# Editing an antibody Fv against a KTSC domain-containing protein

Target, a KTSC domain-containing protein from Eurybiavirus: MAAKKHTFDIGTLSSAIDKISMQGSKVFINFSGNEKTYEYSWKPANRDFLSALEGFVKNPESFSLGRFYNDSLRNGDLIQVSV

Starting Fv, numbered sequentially along each chain: VH: QVQLVQSGAEVKKPGASVKVSCKASGYTSTSDKISWVRQAPGQGLEWMGVISNSGLTNYAQKLQGRVTMTTDTSTSTAYMELRSLRSDDTAVYYCARRLENNKYVWGQGTTVTVSS VL: DIQMTQSPSSLSASVGDRVTITCRASEDVNIFLSWYQQKPGKAPKLLIYAADKLQTGVPSRFSGSGSGTDFTLTISSLQPEDFATYYCQQFLDPPTFGQGTKLEIK

Computed backbone of the complex, before any changes:
Amino acid sequence: MAAKKHTFDIGTLSSAIDKISMQGSKVFINFSGNEKTYEYSWKPANRDFLSALEGFVKNPESFSLGRFYNDSLRNGDLIQVSV
Amino acid sequence: QVQLVQSGAEVKKPGASVKVSCKASGYTSTSDKISWVRQAPGQGLEWMGVISNSGLTNYAQKLQGRVTMTTDTSTSTAYMELRSLRSDDTAVYYCARRLENNKYVWGQGTTVTVSS
Amino acid sequence: DIQMTQSPSSLSASVGDRVTITCRASEDVNIFLSWYQQKPGKAPKLLIYAADKLQTGVPSRFSGSGSGTDFTLTISSLQPEDFATYYCQQFLDPPTFGQGTKLEIK
Repeated sequence: MAAKKHTFDIGTLSSAIDKISMQGSKVFINFSGNEKTYEYSWKPANRDFLSALEGFVKNPESFSLGRFYNDSLRNGDLIQVSV
Repeated sequence: QVQLVQSGAEVKKPGASVKVSCKASGYTSTSDKISWVRQAPGQGLEWMGVISNSGLTNYAQKLQGRVTMTTDTSTSTAYMELRSLRSDDTAVYYCARRLENNKYVWGQGTTVTVSS
Repeated sequence: DIQMTQSPSSLSASVGDRVTITCRASEDVNIFLSWYQQKPGKAPKLLIYAADKLQTGVPSRFSGSGSGTDFTLTISSLQPEDFATYYCQQFLDPPTFGQGTKLEIK
């Protein structure tokens, strides 16, 4: 049975990111102004990462999703799988 | 094919409110966002905020509490209301929308003058 | 908010010149930077998105480069219609513009 896909419709909550989807060990991101879907690996057991993303959706004024993404790449919480 | 037509110039006194309209014609996408940007005379561009077709908004922190952005899907019109006007709110106000494949369309601008 | 600083604030150049305008972000904005052109009395026009992607319909003499904090807009052979003010804009969150670079044609 394939893992369920969870989609976060970011809409206007981020100026850099239009959509994030998560399925199993993968994260898919669509960036503002770009039709391409980018694919990343993440560890599903990473509670801090998941909690931060869920917290953003509930209270987007608490932090920047674009900065969170940038930091996650830098610290290895997200690893780009496709170019 | 898509055009954004804004309401006409306005002259206001300090403390008043202004509501600028931005009407889209032509093709309309359900995922479109409409951004508002202003430009004071002789100054650079300032992002004010954005609204989605579903009514979700995100405002510049400087303008929180003074700005309201809305849409009317039946008329394909977006609105930006700025309250408690001050003389430094004098500017040209633009709406802009991203379309397909890197196309961006801007309204013609609405001059708002705030003077006593 | 992320501060965007452009250099120079203004310049004069001749038709055919190669022109370079720079933009520096106060913090790492990755590639989330756009360049706009604005002519007097007109709305801004998007030239470059995501640091180096040329907008459809923009002449190929325009190019962008950079990532992180340092970005460059280049016009390889200046034309009379390139007289304008140029703005960078970061859109990591929240969007902010540089102060502008006014380009005058000699």

All structures and outcomes here were predicted by computation, and none was tested experimentally.

## Trial 1: light Phe32 to Trp

Predicted binding by the light Phe32 to Trp variant trailed that of the reference, meaning the best design so far, here the starting Fv. In CDR-L1, Phe32 had nestled against target Ala16, Phe31 and Tyr69. The variant could not be placed reliably on the target, perhaps because this hydrophobic patch had no room for the larger indole ring.

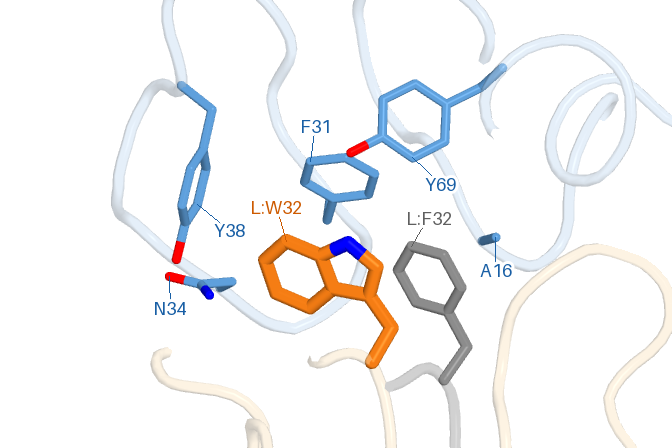
Light Phe32 to Trp, with the old side chain gray, the new one orange, and target residues including Ala16, Phe31 and Tyr69 blue. Dashes in these pictures mark polar contacts in a single prediction; only those that persist from model to model count as bonds in the text.

## Trial 2: heavy Lys33 to Tyr and Arg98 to Leu, light Phe32 to Leu and Tyr49 to Arg

Modelling against the target placed these four edits below the reference. Heavy Lys33 (CDR-H1) and Arg98 (CDR-H3) had formed salt bridges with target Asp18, which neither neutral replacement could make. Light position 32 also lost its aromatic ring, as did light framework position 49, which had only grazed target Gly33. No dependable complex emerged, and the lost charge pairing was just one possible cause.

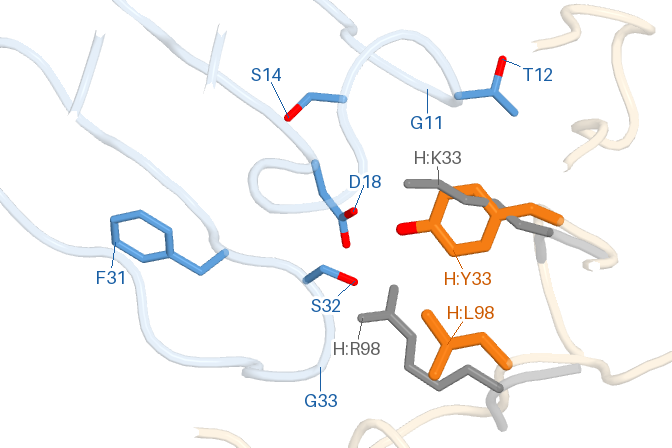
Heavy Lys33 to Tyr and Arg98 to Leu, overlaid on the earlier pose near target Gly11, Asp18 and Gly33.

## Trial 3: light Phe91 to Trp

For the light Phe91 to Trp variant, predicted affinity improved, and it became the reference. This CDR-L3 residue kept its backbone hydrogen bonds to target Ser15 and Ala16, while its packing shifted from Ser15 and Ala16 to Ala16 and Ser32. The larger ring's reach to another target loop may have outweighed the packing lost between light Ile2 and target Arg67, and between light Phe32 and target Ala16.

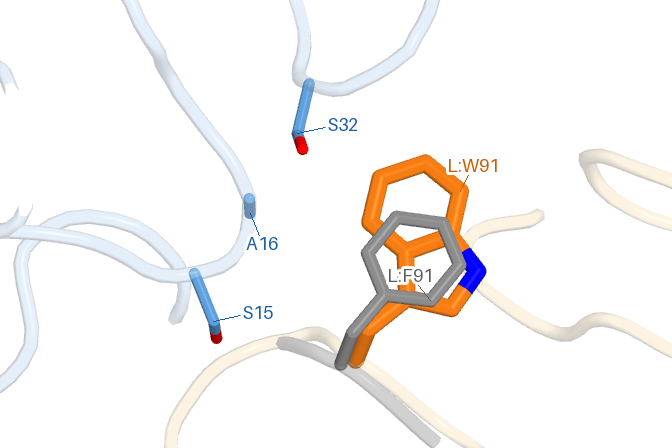
Light Phe91 to Trp beside target Ser15, Ala16 and Ser32.

## Trial 4: heavy Arg98 to Lys, light Glu27 to Tyr, Tyr49 to His and Leu92 to Ser

Computed binding by this variant fell far behind that of the reference, and its position on the target was uncertain. Heavy Arg98 and light Glu27 had formed salt bridges with target Asp18 and Arg67, respectively. Light Tyr49 had by now engaged the target's Ser32 to Asn34 loop, and light Leu92 had rested against target helix residues Gly66 and Arg67. Losing both charge pairing and packing at that helix was plausibly costly, though no edit was tested alone.

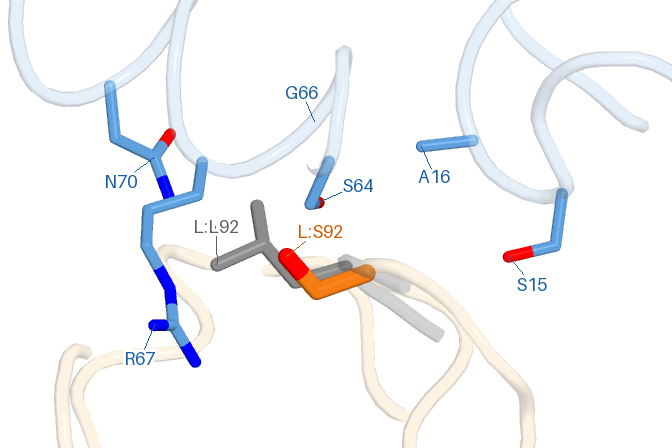
Light Leu92 to Ser near target Ser15, Gly66 and Arg67.

## Trial 5: heavy Leu56 to Ser

Modelling put heavy Leu56 to Ser above the reference, and the edit was kept. In CDR-H2, the leucine had lain against target Thr12 and Leu13, with a hydrogen bond from its backbone to Thr12. Serine gave up the packing but still hydrogen-bonded to Thr12.

Elsewhere, heavy Asn102 gained a backbone hydrogen bond with target Gly33, and heavy Glu100 met target Glu35 despite their like charges. Heavy Lys33 lost its packing against target Thr12, as did light Tyr49 against target Asn34. The benefit may have come from this wider resettling once the leucine was gone.

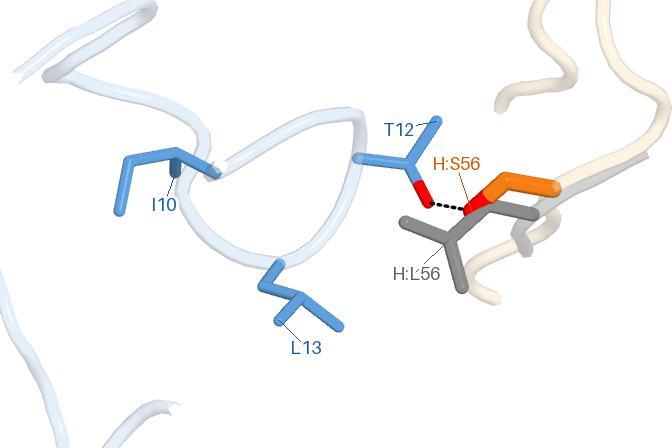
Heavy Leu56 to Ser beside target Ile10, Thr12 and Leu13.

## Trial 6: light Pro94 to Gly

With light Pro94 to Gly, expected affinity rose, and the edit was carried forward. Both residues merely brushed target Ser15, but glycine's flexibility may have let CDR-L3 settle differently. Neighbouring light Asp93 gained packing against target Arg67 as light Glu27 lost it. Light Tyr49 regained target Asn34, while heavy Asn102 lost its bond to target Gly33.

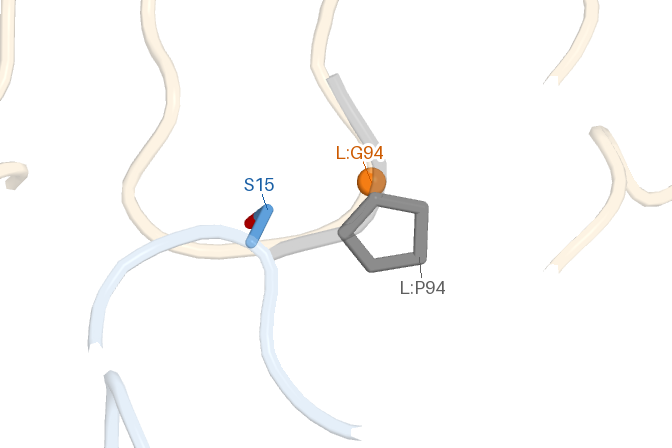
Light Pro94 to Gly beside target Ser15.

## Trial 7: heavy Glu100 to Asp

Predicted binding by the heavy Glu100 to Asp variant resembled that of the reference, which stayed in place. This CDR-H3 position had only marginal contact with target Glu35 before and after, so shortening the side chain while keeping its charge probably changed little.

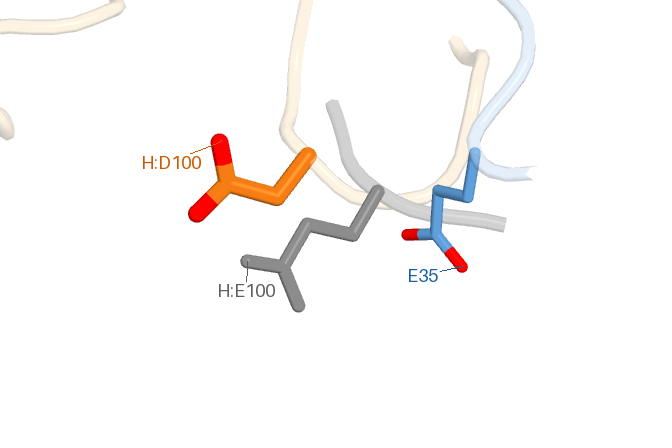
Heavy Glu100 to Asp beside target Glu35.

## Trial 8: heavy Asn101 to Ser

The calculation placed heavy Asn101 to Ser level with the reference, and the edit was set aside. Either residue hydrogen-bonded to target Glu35 through its own backbone, which likely explained why the side chain made so little difference.

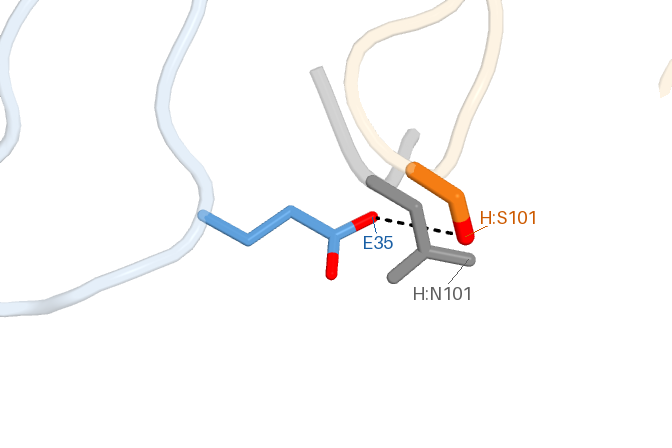
Heavy Asn101 to Ser beside target Glu35.

## Trial 9: light Asp93 to Glu

For the light Asp93 to Glu variant, predicted affinity held steady, leaving the reference unchanged. The longer acid preserved the backbone hydrogen bond to target Ser15, the hydrogen bond to Ser64, and the packing against Ser64 and Arg67. The salt bridge to target Arg67 disappeared, suggesting that this particular pairing was dispensable.

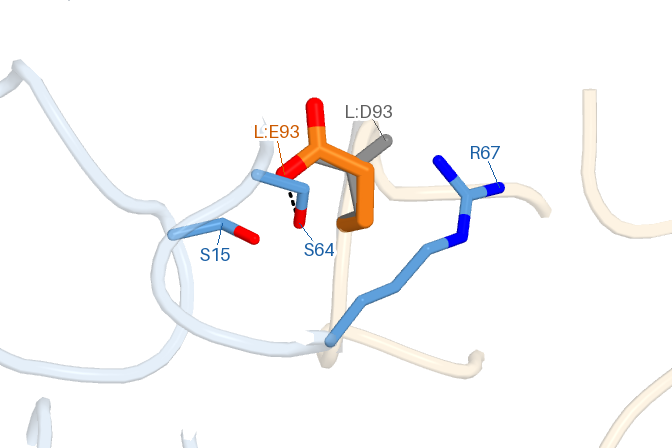
Light Asp93 to Glu among target Ser15, Ser64 and Arg67.

## Trial 10: heavy Ile34 to Leu, Glu100 to Asp and Asn101 to Ser, light Ile31 to Asn

Modelled binding by this variant surpassed that of the reference, and all four edits were adopted. Heavy Asp100 still skimmed target Glu35, and heavy Ser101 kept the backbone bond to it; each edit had been neutral alone. Heavy position 34 (CDR-H1) and light position 31 (CDR-L1) had no consistent target contact before or after. The contacts did not explain the gain.

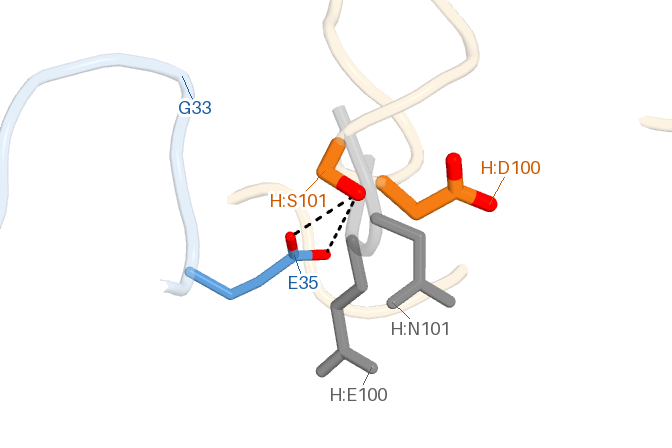
Heavy Asn101 to Ser and Glu100 to Asp near target Gly33 and Glu35.

## Trial 11: light Tyr49 to Leu

The prediction ranked light Tyr49 to Leu below the reference, so tyrosine stayed. This framework residue had hydrogen-bonded to the backbone of target Ser32 and lain against Gly33 and Asn34. Leucine, shorter and without a hydroxyl, scarcely reached Gly33. The loop appeared to favor a side chain offering both a flat surface and a polar tip.

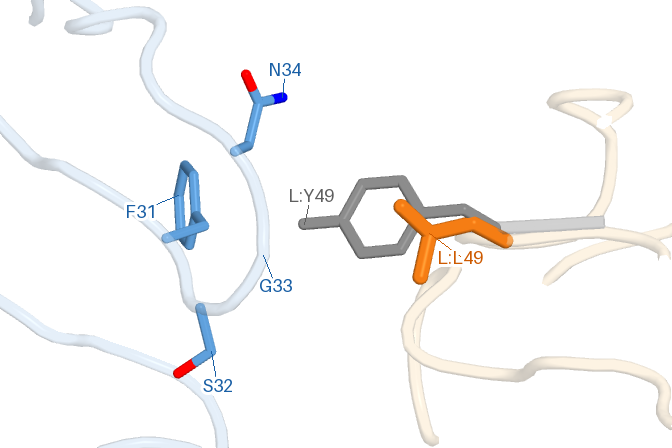
Light Tyr49 to Leu beside target Ser32, Gly33 and Asn34.

## Trial 12: heavy Thr28 to Ile, Ser56 to Gly, Thr57 to Ala and Asp100 to Ala

With these four edits, computed affinity stayed about the same, and none was kept. Heavy position 28 had no lasting target contact in either form. Before and after, heavy positions 56 and 57 only grazed target Thr12, as heavy position 100 did target Glu35. These side chains seemed to contribute little at the edge of the interface.

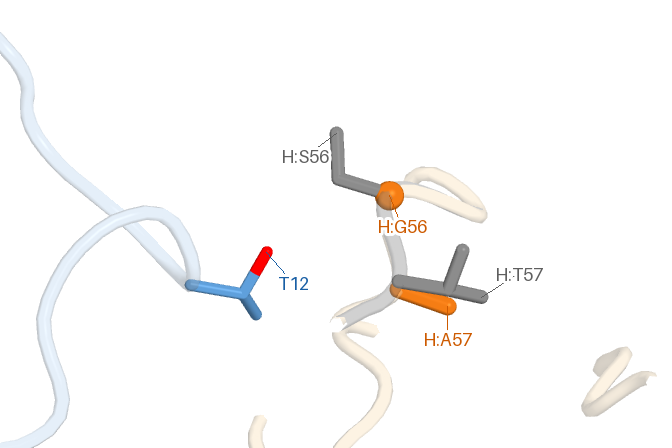
Heavy Ser56 to Gly and Thr57 to Ala beside target Thr12.

## Trial 13: heavy Ser56 to Lys

Expected binding by the heavy Ser56 to Lys variant was close to that of the reference, which was retained. Like serine, lysine made only glancing contact with target Thr12. Tolerance of such a different side chain suggested that the gain in trial 5 owed more to removing leucine than to adding serine.

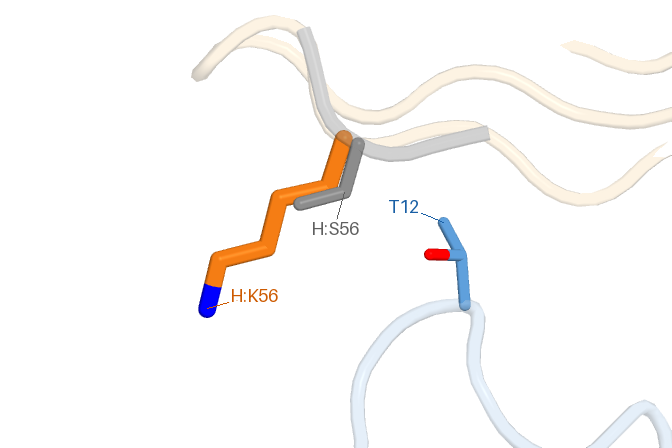
Heavy Ser56 to Lys beside target Thr12.

## Trial 14: heavy Lys33 to Arg and Ser101 to Arg, light Asp28 to Gln and Trp91 to Tyr

Modelling placed this combination far below the reference. In CDR-L1, Gln28 lost the aspartate's salt bridge to target Arg74 and its backbone hydrogen bond to Asn70. Light Tyr91 kept its backbone bonds but packed against target Ser15 in place of Ala16, and light Tyr49 lost its bond to target Ser32.

Heavy Arg33 kept the salt bridge to target Asp18 and added a bond to the Ser14 backbone, while heavy Arg101 added packing against target Glu35. Other gains included a restored salt bridge from heavy Arg98 to target Asp18. The light-chain losses may have outweighed these additions, but no single edit could be blamed.

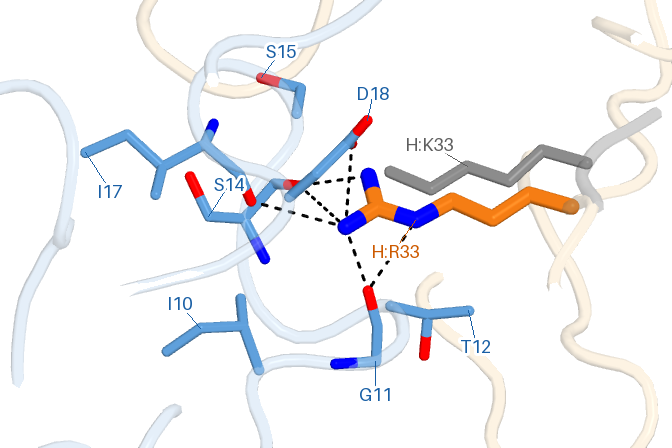
Heavy Lys33 to Arg near target Gly11, Thr12, Ser14 and Asp18.

## Trial 15: light Val29 to Glu, Tyr49 to Trp, Trp91 to Phe and Asp93 to Pro

For this variant, predicted affinity declined sharply from the reference, and no reliable binding arrangement was found. Light Val29 had hardly met target Asn70, but the other positions had been well engaged. Light Trp49 lacked tyrosine's hydroxyl for bonding to target Ser32, and light Phe91 reversed an earlier gain. Light Pro93 removed both an acid and a backbone amide hydrogen beside target Ser15, Ser64 and Arg67. Any of the four could have contributed.

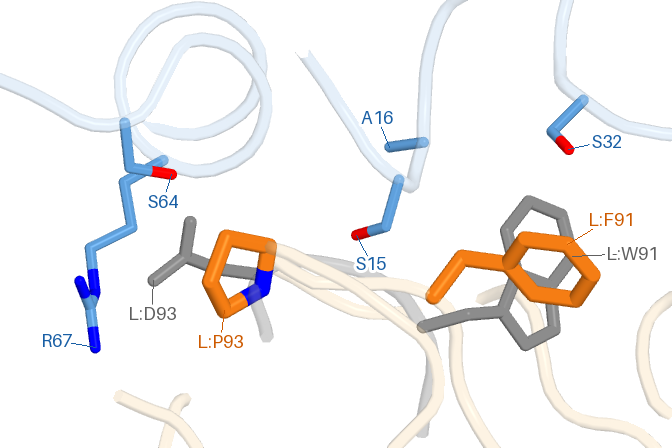
Light Asp93 to Pro and Trp91 to Phe, overlaid on the earlier pose near target Ser15, Ala16, Ser32, Ser64 and Arg67.

## The final design

The best design came from trial 10 and was predicted to bind far better than the start. It carried heavy Ile34 to Leu, Leu56 to Ser, Glu100 to Asp and Asn101 to Ser, with light Ile31 to Asn, Phe91 to Trp and Pro94 to Gly.

Final sequence: VH: QVQLVQSGAEVKKPGASVKVSCKASGYTSTSDKLSWVRQAPGQGLEWMGVISNSGSTNYAQKLQGRVTMTTDTSTSTAYMELRSLRSDDTAVYYCARRLDSNKYVWGQGTTVTVSS VL: DIQMTQSPSSLSASVGDRVTITCRASEDVNNFLSWYQQKPGKAPKLLIYAADKLQTGVPSRFSGSGSGTDFTLTISSLQPEDFATYYCQQWLDGPTFGQGTKLEIK

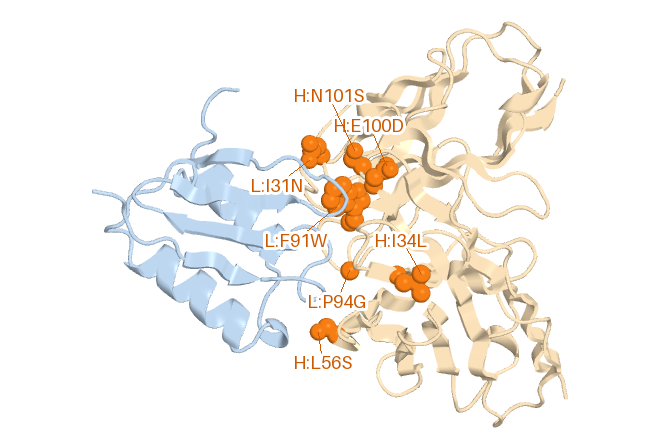
The final complex, with the target pale blue, the binder pale orange, and side chains that differ from the start as orange spheres.

## What the predictions favored

The light chain carried most of the modelled interface. Single edits favored three of its aromatics: Phe32 over Trp against target Ala16, Phe31 and Tyr69; Trp91 over Phe between target Ala16 and Ser32; and Tyr49 over Leu along the target's Ser32 to Asn34 loop. They also favored flexible glycine over proline at light position 94.

Acidic light Glu27 and Asp28 faced the target helix at Arg67 and Arg74, with hydrophobic light Leu92 alongside, and either acid served at light position 93. Basic heavy Lys33 paired with target Asp18, while heavy Val50 and Asn58 held target Thr12. Heavy positions 56, 100 and 101 tolerated some variation, although leucine at 56 fared worse than serine.

The predictions disfavored combinations that removed complementary charges, shrank light Leu92 or put proline at light position 93, though those warnings rested on grouped edits.